Engineer: What is the starting design, and how does it sit on its target?

Analyst: It is a nanobody against a bacterial integron gene cassette protein. The structures and binding changes here are a computational model's predictions, not observations.

Engineer: Here are the sequences, each numbered sequentially, without an antibody numbering scheme.

Target: MTPERFNEIVGEIKDRFGVESEFEEEIEDIPEGKLSGIIFVTPVGKMKLEFSRTPSVVDSKTIYSKLQGSAGDTEYTYDLDDIKYSMKAYKDENGEWIEVEKTGLF

Starting nanobody: QVQLQESGGGLVQAGGSLRLSCAVSGITVSDRNMYWYRQAPGKQRELVAIIFILDLTTYADSAKGRFTISRDNTKNTVYLQMDNLKPEDTAVYYCNAWYNGQQYWGQGTQVTVSS

The two are predicted to dock like this:
Amino acid sequence: MTPERFNEIVGEIKDRFGVESEFEEEIEDIPEGKLSGIIFVTPVGKMKLEFSRTPSVVDSKTIYSKLQGSAGDTEYTYDLDDIKYSMKAYKDENGEWIEVEKTGLF
Amino acid sequence: QVQLQESGGGLVQAGGSLRLSCAVSGITVSDRNMYWYRQAPGKQRELVAIIFILDLTTYADSAKGRFTISRDNTKNTVYLQMDNLKPEDTAVYYCNAWYNGQQYWGQGTQVTVSS
Repeated sequence: MTPERFNEIVGEIKDRFGVESEFEEEIEDIPEGKLSGIIFVTPVGKMKLEFSRTPSVVDSKTIYSKLQGSAGDTEYTYDLDDIKYSMKAYKDENGEWIEVEKTGLF
Repeated sequence: QVQLQESGGGLVQAGGSLRLSCAVSGITVSDRNMYWYRQAPGKQRELVAIIFILDLTTYADSAKGRFTISRDNTKNTVYLQMDNLKPEDTAVYYCNAWYNGQQYWGQGTQVTVSS
């Protein structure tokens, strides 16, 4: 899924159904990570589409504490020129967002 | 030229099943939203099911759990599997697509559910 393709889908939804709200948020602890999307109402229910933009992780390092023998935190290195995109959809079920079922998947 | 053609309608007894097909030409069904609508006599056309890109699906409450929208990208065809049919499902069923700011409709296929 490309950003251009997501924007085409959003444009169709706006034209057909309108949107209740649009959002864009930075993803905590991910440099240049963004989560964006729309909330919209159709005759078949209220829905949310989310589109995430995240840089690829190219390295990780575990930092250990010698004082207690405890496991440490993980540090990530990102490639800001290698971006991953994904889309998810949700339907409002009694005030909770439930990810919609993909056809032919169980 | 974009064309949609529905088939698979007919007369079926309540509790039965039908599978509707929508053969599409002029655009691809892959990676686009596709829609099924229906229109009962004396009523407005209503949305029944959506298949979004990545095959994410949603349904009208009246169809949920009984109908399944799907597509076959190799045949450029959209399906509506209808199970446990009720007399209230009697309608003309239409396949629909949005492309370049325009809606495209098939001619419709009649579904009649007898009690």

Analyst: The binder's CDR2 covers a largely hydrophobic patch, with Phe52, Ile53, Leu54 and Leu56 spread over the target's Met1, Ile9, Phe40, Met47, Met87 and Ala89. The binder's Tyr35 and Trp98 rest against a target helix carrying Glu12 and Arg16.

Engineer: That is our first template. What do the binder replacements Thr57Lys and Gln103Asp do?

Analyst: Computed binding stays about level. Thr57 only grazes the target, while the lysine rests against its Gly104. Asp103 turns a hydrogen bond with the target's Arg16 into a salt bridge, perhaps too exposed to water to add much. The template stays.

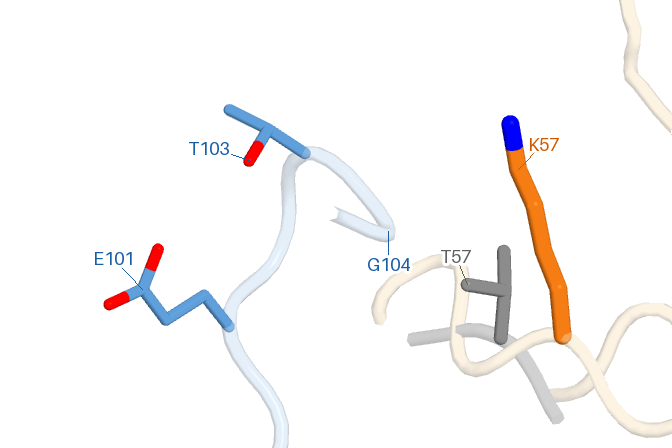
Thr57Lys near the target's Glu101, Thr103 and Gly104, with the old side chain gray, the new one orange and target residues blue. Here and below, any dashes link polar atoms that lie close in one sampled model; the discussion ignores those that don't recur across predictions.

Engineer: How about Tyr35Asn with Gln103Trp?

Analyst: The calculation strongly disfavors them, and the complex cannot be placed reliably. In the template, Tyr35 hydrogen-bonds to the target's Glu12 and lies against Arg16 and Phe17, a surface asparagine is probably too small to cover. Tryptophan could also disrupt Gln103's hydrogen bond to the target's Arg16, so either may be responsible.

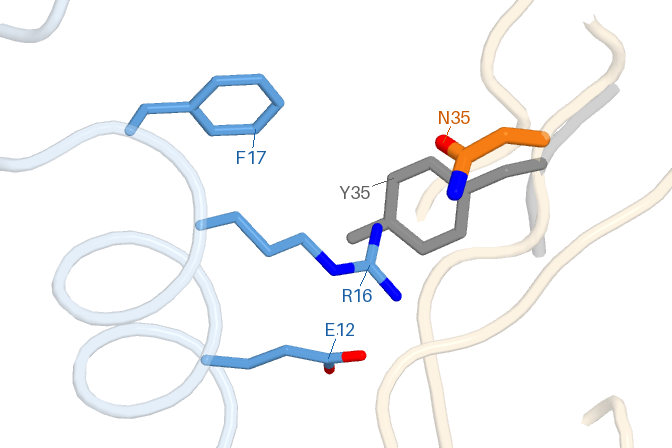
Tyr35Asn beside the target's Glu12, Arg16 and Phe17.

Engineer: And Ile50Val with Thr58Trp?

Analyst: Computed binding goes down sharply, leaving no trustworthy pose. Ile50 touches the target's Val44, while Thr58 meets its Met47 and hydrogen-bonds to its Lys91. Valine shortens one side chain, and tryptophan swaps the other's hydroxyl for a bulky ring system that may not fit.

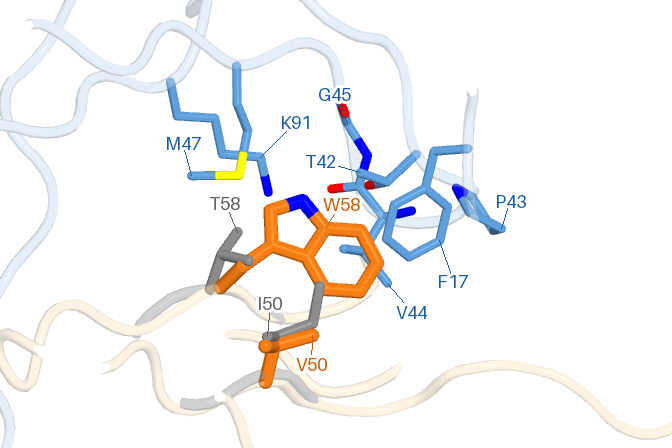
Thr58Trp and Ile50Val laid onto the earlier pose, near the target's Val44, Met47 and Lys91.

Engineer: What happens with Arg32Lys and Tyr59Phe?

Analyst: The calculation is about indifferent. Lys32 loses arginine's closeness to the target's like-charged Arg5, and position 59 goes from marginal contact to a backbone hydrogen bond with the target's Lys91. The binder's Tyr35, Ile53 and Leu56 lose some packing, which may offset this. Neither replacement is kept.

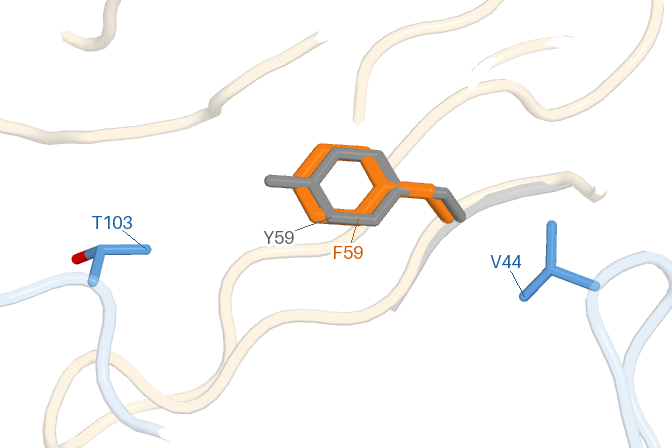
Tyr59Phe near the target's Val44 and Thr103.

Engineer: Suppose the design has Arg32His and Asn33Asp.

Analyst: Little change in binding is predicted. His32 trades the repulsion from the target's Arg5 for a hydrogen bond to its Glu12. However, where Asn33 makes only light contact, aspartate puts a negative charge near that same glutamate, and the binder's Tyr35 loses its hold on it. The effects plausibly cancel, and the template stands.

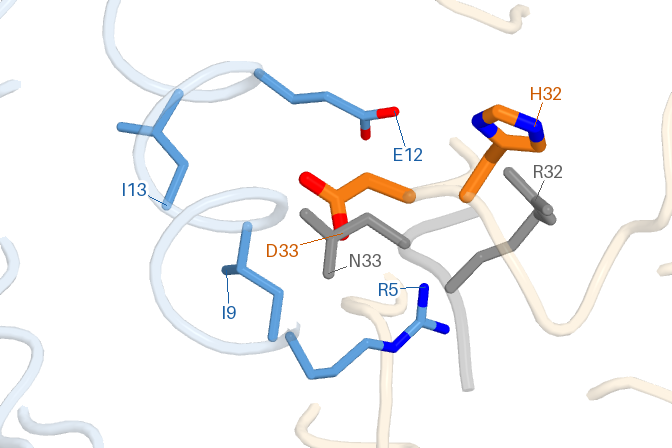
Asn33Asp and Arg32His by the target's Arg5, Ile9, Glu12 and Ile13.

Engineer: What about Ile51Gln and Leu56Asn?

Analyst: They are predicted to diminish binding greatly, and the pose becomes uncertain. Leu56 lies against the target's Ala89, Val100 and Lys102, where a polar amide may be a poor substitute. Ile51 has no steady target contact, but glutamine there could unsettle the nanobody's own packing.

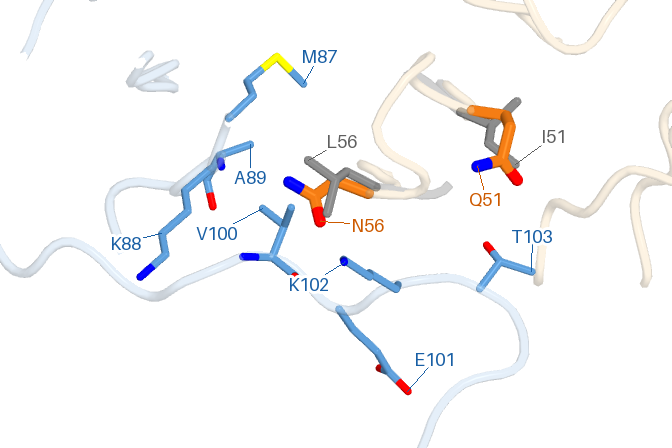
Leu56Asn and Ile51Gln laid onto the earlier pose, near the target's Ala89, Val100 and Lys102.

Engineer: How do Ile53Gly and Leu54Phe fare?

Analyst: Computed binding goes up. Ile53 covers the target's Met1, Ile9 and Met87, whereas glycine scarcely touches the target. Position 54 takes over that surface: leucine reaches only the target's Met87, but phenylalanine adds Met1, Ile9 and Leu49. The binder's Phe52 also gains the target's Ile13. Removing one side chain may let its neighbors settle closer. This design becomes the template.

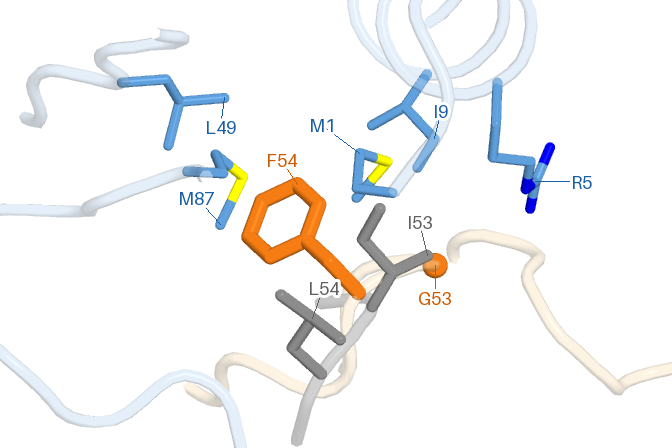
Leu54Phe and Ile53Gly against the target's Met1, Arg5, Ile9, Leu49 and Met87.

Engineer: On that template, what do Phe54Leu and Gln103Asp give?

Analyst: Computed binding hardly moves. Leucine keeps the target's Met1 and Met87 but loses Ile9 and Leu49. Asp103 again forms a salt bridge with the target's Arg16, and the binder's Lys64 gains one with Glu93. Either these make up for the ring, or Gly53 accounts for much of the earlier gain. The template keeps Phe54 and Gln103.

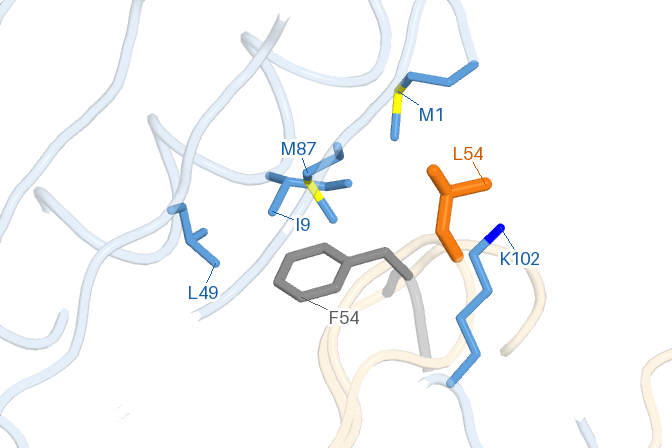
Phe54Leu among the target's Met1, Ile9, Leu49 and Met87.

Engineer: And Phe52Gly with Phe54Tyr?

Analyst: This pair is heavily disfavored by the calculation, with no dependable pose. Glycine removes the ring lying against the target's Ile13, Phe40 and Met47, probably leaving a cavity. Tyrosine adds a hydroxyl where Phe54 meets hydrophobic side chains, which could also be costly.

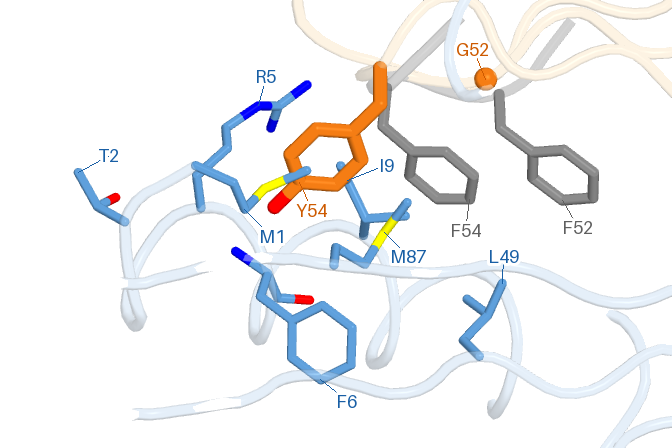
Phe54Tyr and Phe52Gly laid onto the earlier pose, with the target's Met1, Ile9, Leu49 and Met87.

Engineer: What comes of Asn33Ile and Leu56Ile?

Analyst: They are predicted to boost binding greatly. Asn33 just rests against the target's Glu12, while isoleucine also reaches Ile13 and forms a backbone hydrogen bond to Glu12. Ile56 keeps leucine's contact with the target's Ala89 and adds Met87. The binder's Tyr59 and Lys64 gain polar links to the target's Lys91 and Glu93, although Tyr35 loses its hydrogen bond to Glu12. Better hydrophobic fit is a likely reason, with the credit undivided. Both replacements enter the template.

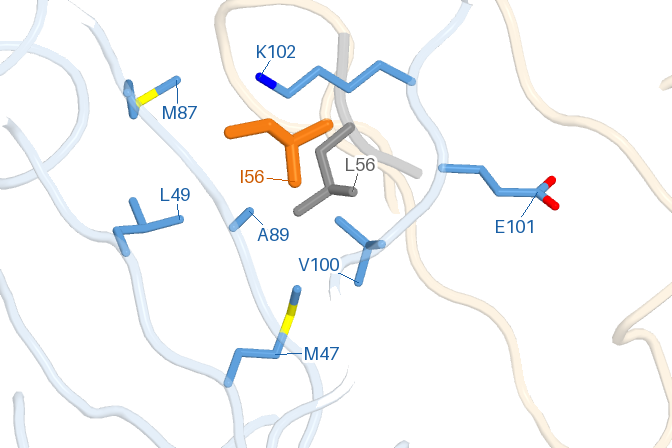
Leu56Ile near the target's Met47, Met87 and Ala89.

Engineer: From there, how do Ile50Thr and Gly53Asp do?

Analyst: Computed binding goes down steeply. Ile50 touches the target's Thr42, and threonine loses steady contact. Unlike glycine, Asp53 presses against the target's Met1 and Ile9 and forms a salt bridge with Arg5. But the binder's Asp31 loses its own bridge to that arginine, and Ile33 loses the target's Ile13. The new bridge may merely displace the old while putting a charge against hydrophobic surface.

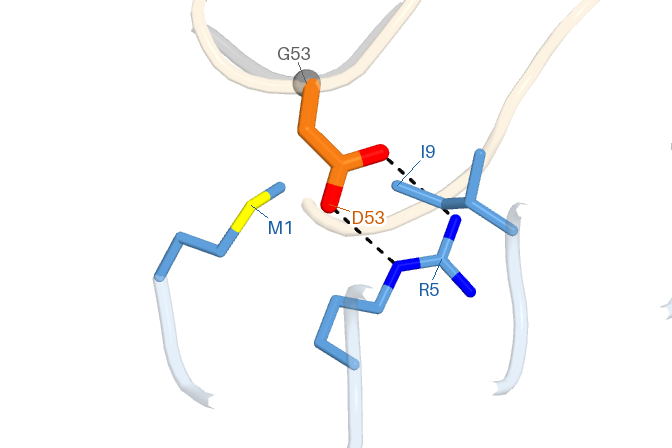
Gly53Asp by the target's Met1, Arg5 and Ile9, with the old binder laid onto the new pose.

Engineer: What about Ile33Met and Tyr59Trp?

Analyst: Predicted binding is essentially unchanged. Methionine preserves isoleucine's contacts with the target's Glu12 and Ile13 and extends to Phe17. Trp59 retains the backbone hydrogen bond to the target's Lys91. Both positions seem to tolerate a similar side chain, and the template remains as it is.

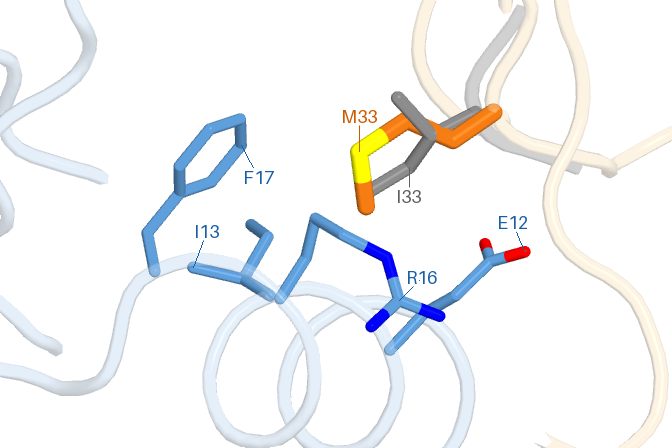
Ile33Met beside the target's Glu12, Ile13, Arg16 and Phe17.

Engineer: And Arg32Ile with Gly53Ala?

Analyst: The calculation disfavors them by a wide margin. Position 32 makes only glancing contact with either side chain. Alanine meets the target's Ile9 more fully than glycine, but the binder's Phe54 loses the target's Arg5, and Ile56 loses Met87. Even a methyl group may shift the loop, though these modest changes do not fully explain the drop.

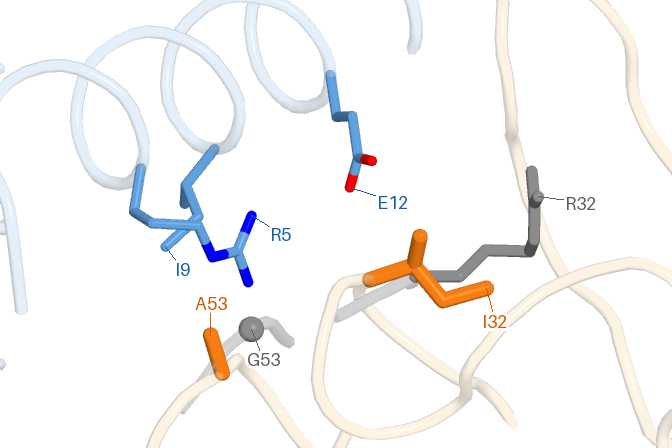
Gly53Ala and Arg32Ile near the target's Arg5, Ile9 and Glu12.

Engineer: How does a design with Ile33Arg and Tyr59Asn fare?

Analyst: Computed binding goes far down, and no reliable arrangement emerges. Arginine might seem a partner for the target's Glu12, but Ile33 also sits against its hydrophobic Ile13, where a long charged group may fit badly. Asn59 could contribute by disturbing Tyr59's backbone hydrogen bond to the target's Lys91.

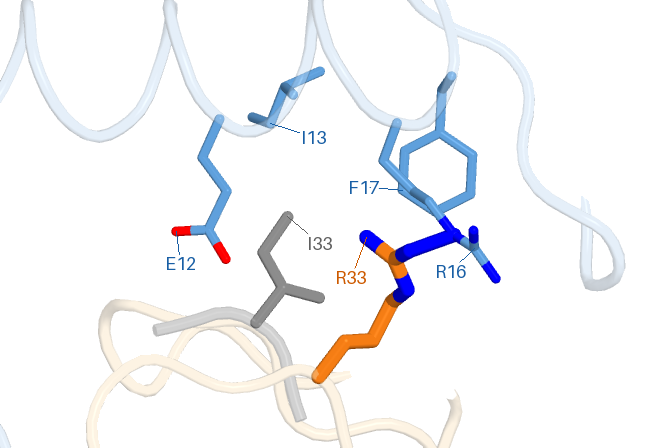
Ile33Arg by the target's Glu12, Ile13, Arg16 and Phe17.

Engineer: What if Tyr59Asn comes with Phe52Trp?

Analyst: That is predicted to diminish binding substantially. Trp52 touches the target's Ile13, Phe40 and Met47, just as phenylalanine does, but Asn59 loses the hydrogen bond to its Lys91. The binder's Asp31, Ile33 and Ile50 lose interactions too. The larger ring may push neighbors aside, or asparagine may support the backbone less well than an aromatic residue.

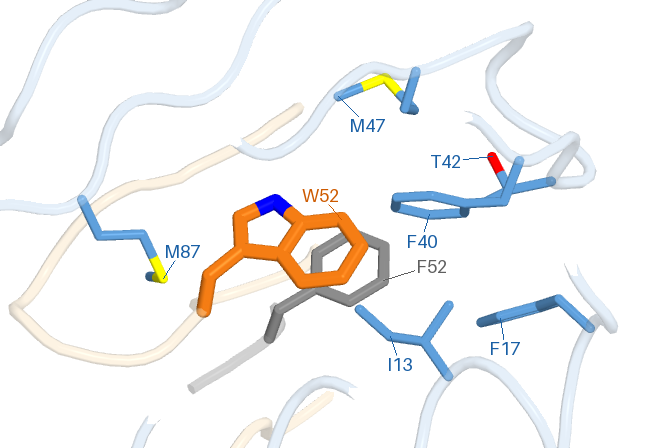
Phe52Trp against the target's Ile13, Phe40 and Met47.

Engineer: And Ile33His with Asp55Tyr?

Analyst: They are strongly disfavored by the calculation. Histidine hydrogen-bonds to the backbone of the target's Ile9, but gives up isoleucine's contact with Ile13 and backbone bond to Glu12. Position 55 goes from brushing the target's Thr103 to backbone hydrogen bonding with it. Meanwhile, the binder's Phe52 also loses the target's Ile13, and Asp31 loses its salt bridge. The new hydrogen bonds apparently fail to repay these losses.

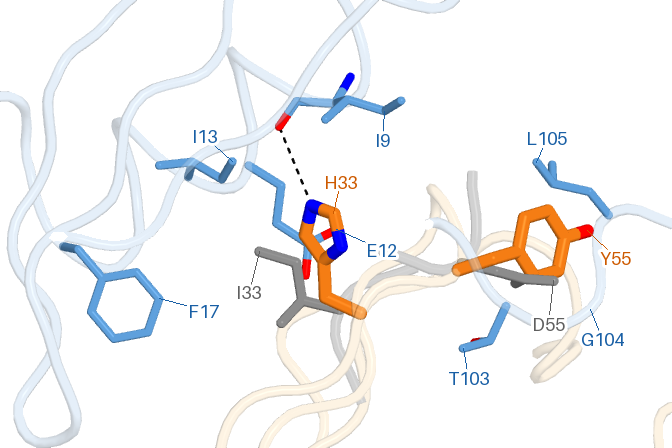
Ile33His and Asp55Tyr with the target's Ile9, Glu12, Ile13 and Thr103.

Engineer: What do Thr58Trp and Gly101Thr do?

Analyst: Computed binding goes down a long way, and the pose is unresolved. The binder's Gly101 only skims the target's Arg16, though threonine might strain CDR3. Thr58 still meets the target's Met47 and Lys91. Both designs with Trp58 lack a credible pose, which suggests crowding there, although it never appears alone.

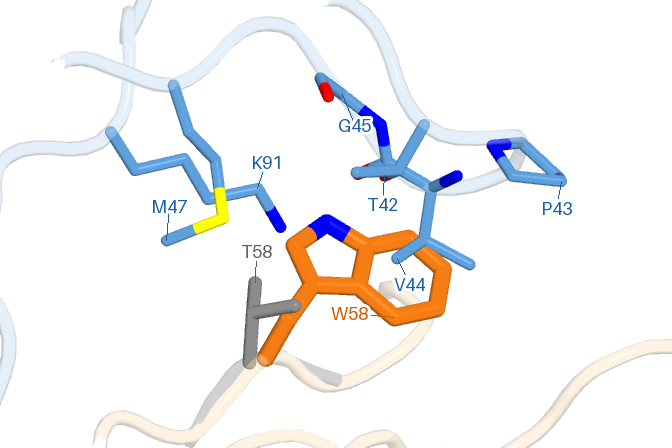
Thr58Trp laid onto the earlier pose, near the target's Val44, Met47 and Lys91.

Engineer: Which design is best overall?

Analyst: The template carrying Asn33Ile, Ile53Gly, Leu54Phe and Leu56Ile. The calculation strongly favors it over the start, with moderate confidence in its interface.

Final nanobody: QVQLQESGGGLVQAGGSLRLSCAVSGITVSDRIMYWYRQAPGKQRELVAIIFGFDITTYADSAKGRFTISRDNTKNTVYLQMDNLKPEDTAVYYCNAWYNGQQYWGQGTQVTVSS

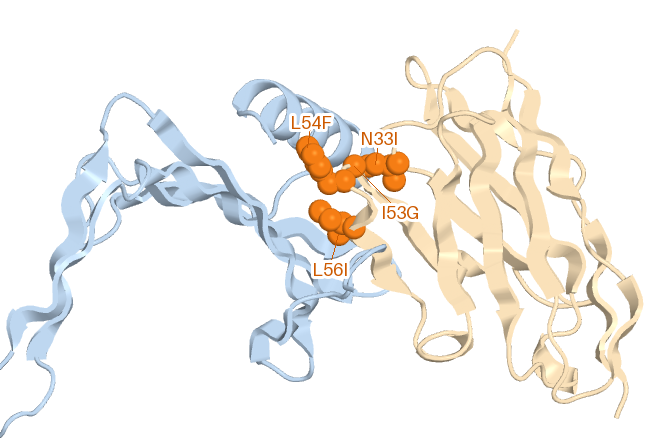
The final complex, with the target pale blue, the binder pale orange and side chains that differ from the start as orange spheres.

Engineer: So what does this target want from a binder?

Analyst: The predictions favor closely fitted hydrophobic side chains: Phe52 against the target's Ile13, Phe40 and Met47; phenylalanine or perhaps leucine at 54 against its Met1 and Met87; Ile56 against its Met87 and Ala89; and isoleucine or methionine at 33 against its Glu12 and Ile13. They also favor glycine at 53, compact Thr58 and an aromatic residue at 59, with Tyr35 and Ile50 retained. Around that core, the binder's Asp31 and Lys64 pair with the target's Arg5 and Glu93.

Since the replacements come in pairs, individual blame is uncertain. Still, the predictions argue against tryptophan at 58, shrinking or enlarging Phe52, restoring a side chain at 53, arginine or histidine at 33, and asparagine at 35, 56 or 59. They give little reason to trade hydrophobic fit for an extra hydrogen bond or salt bridge.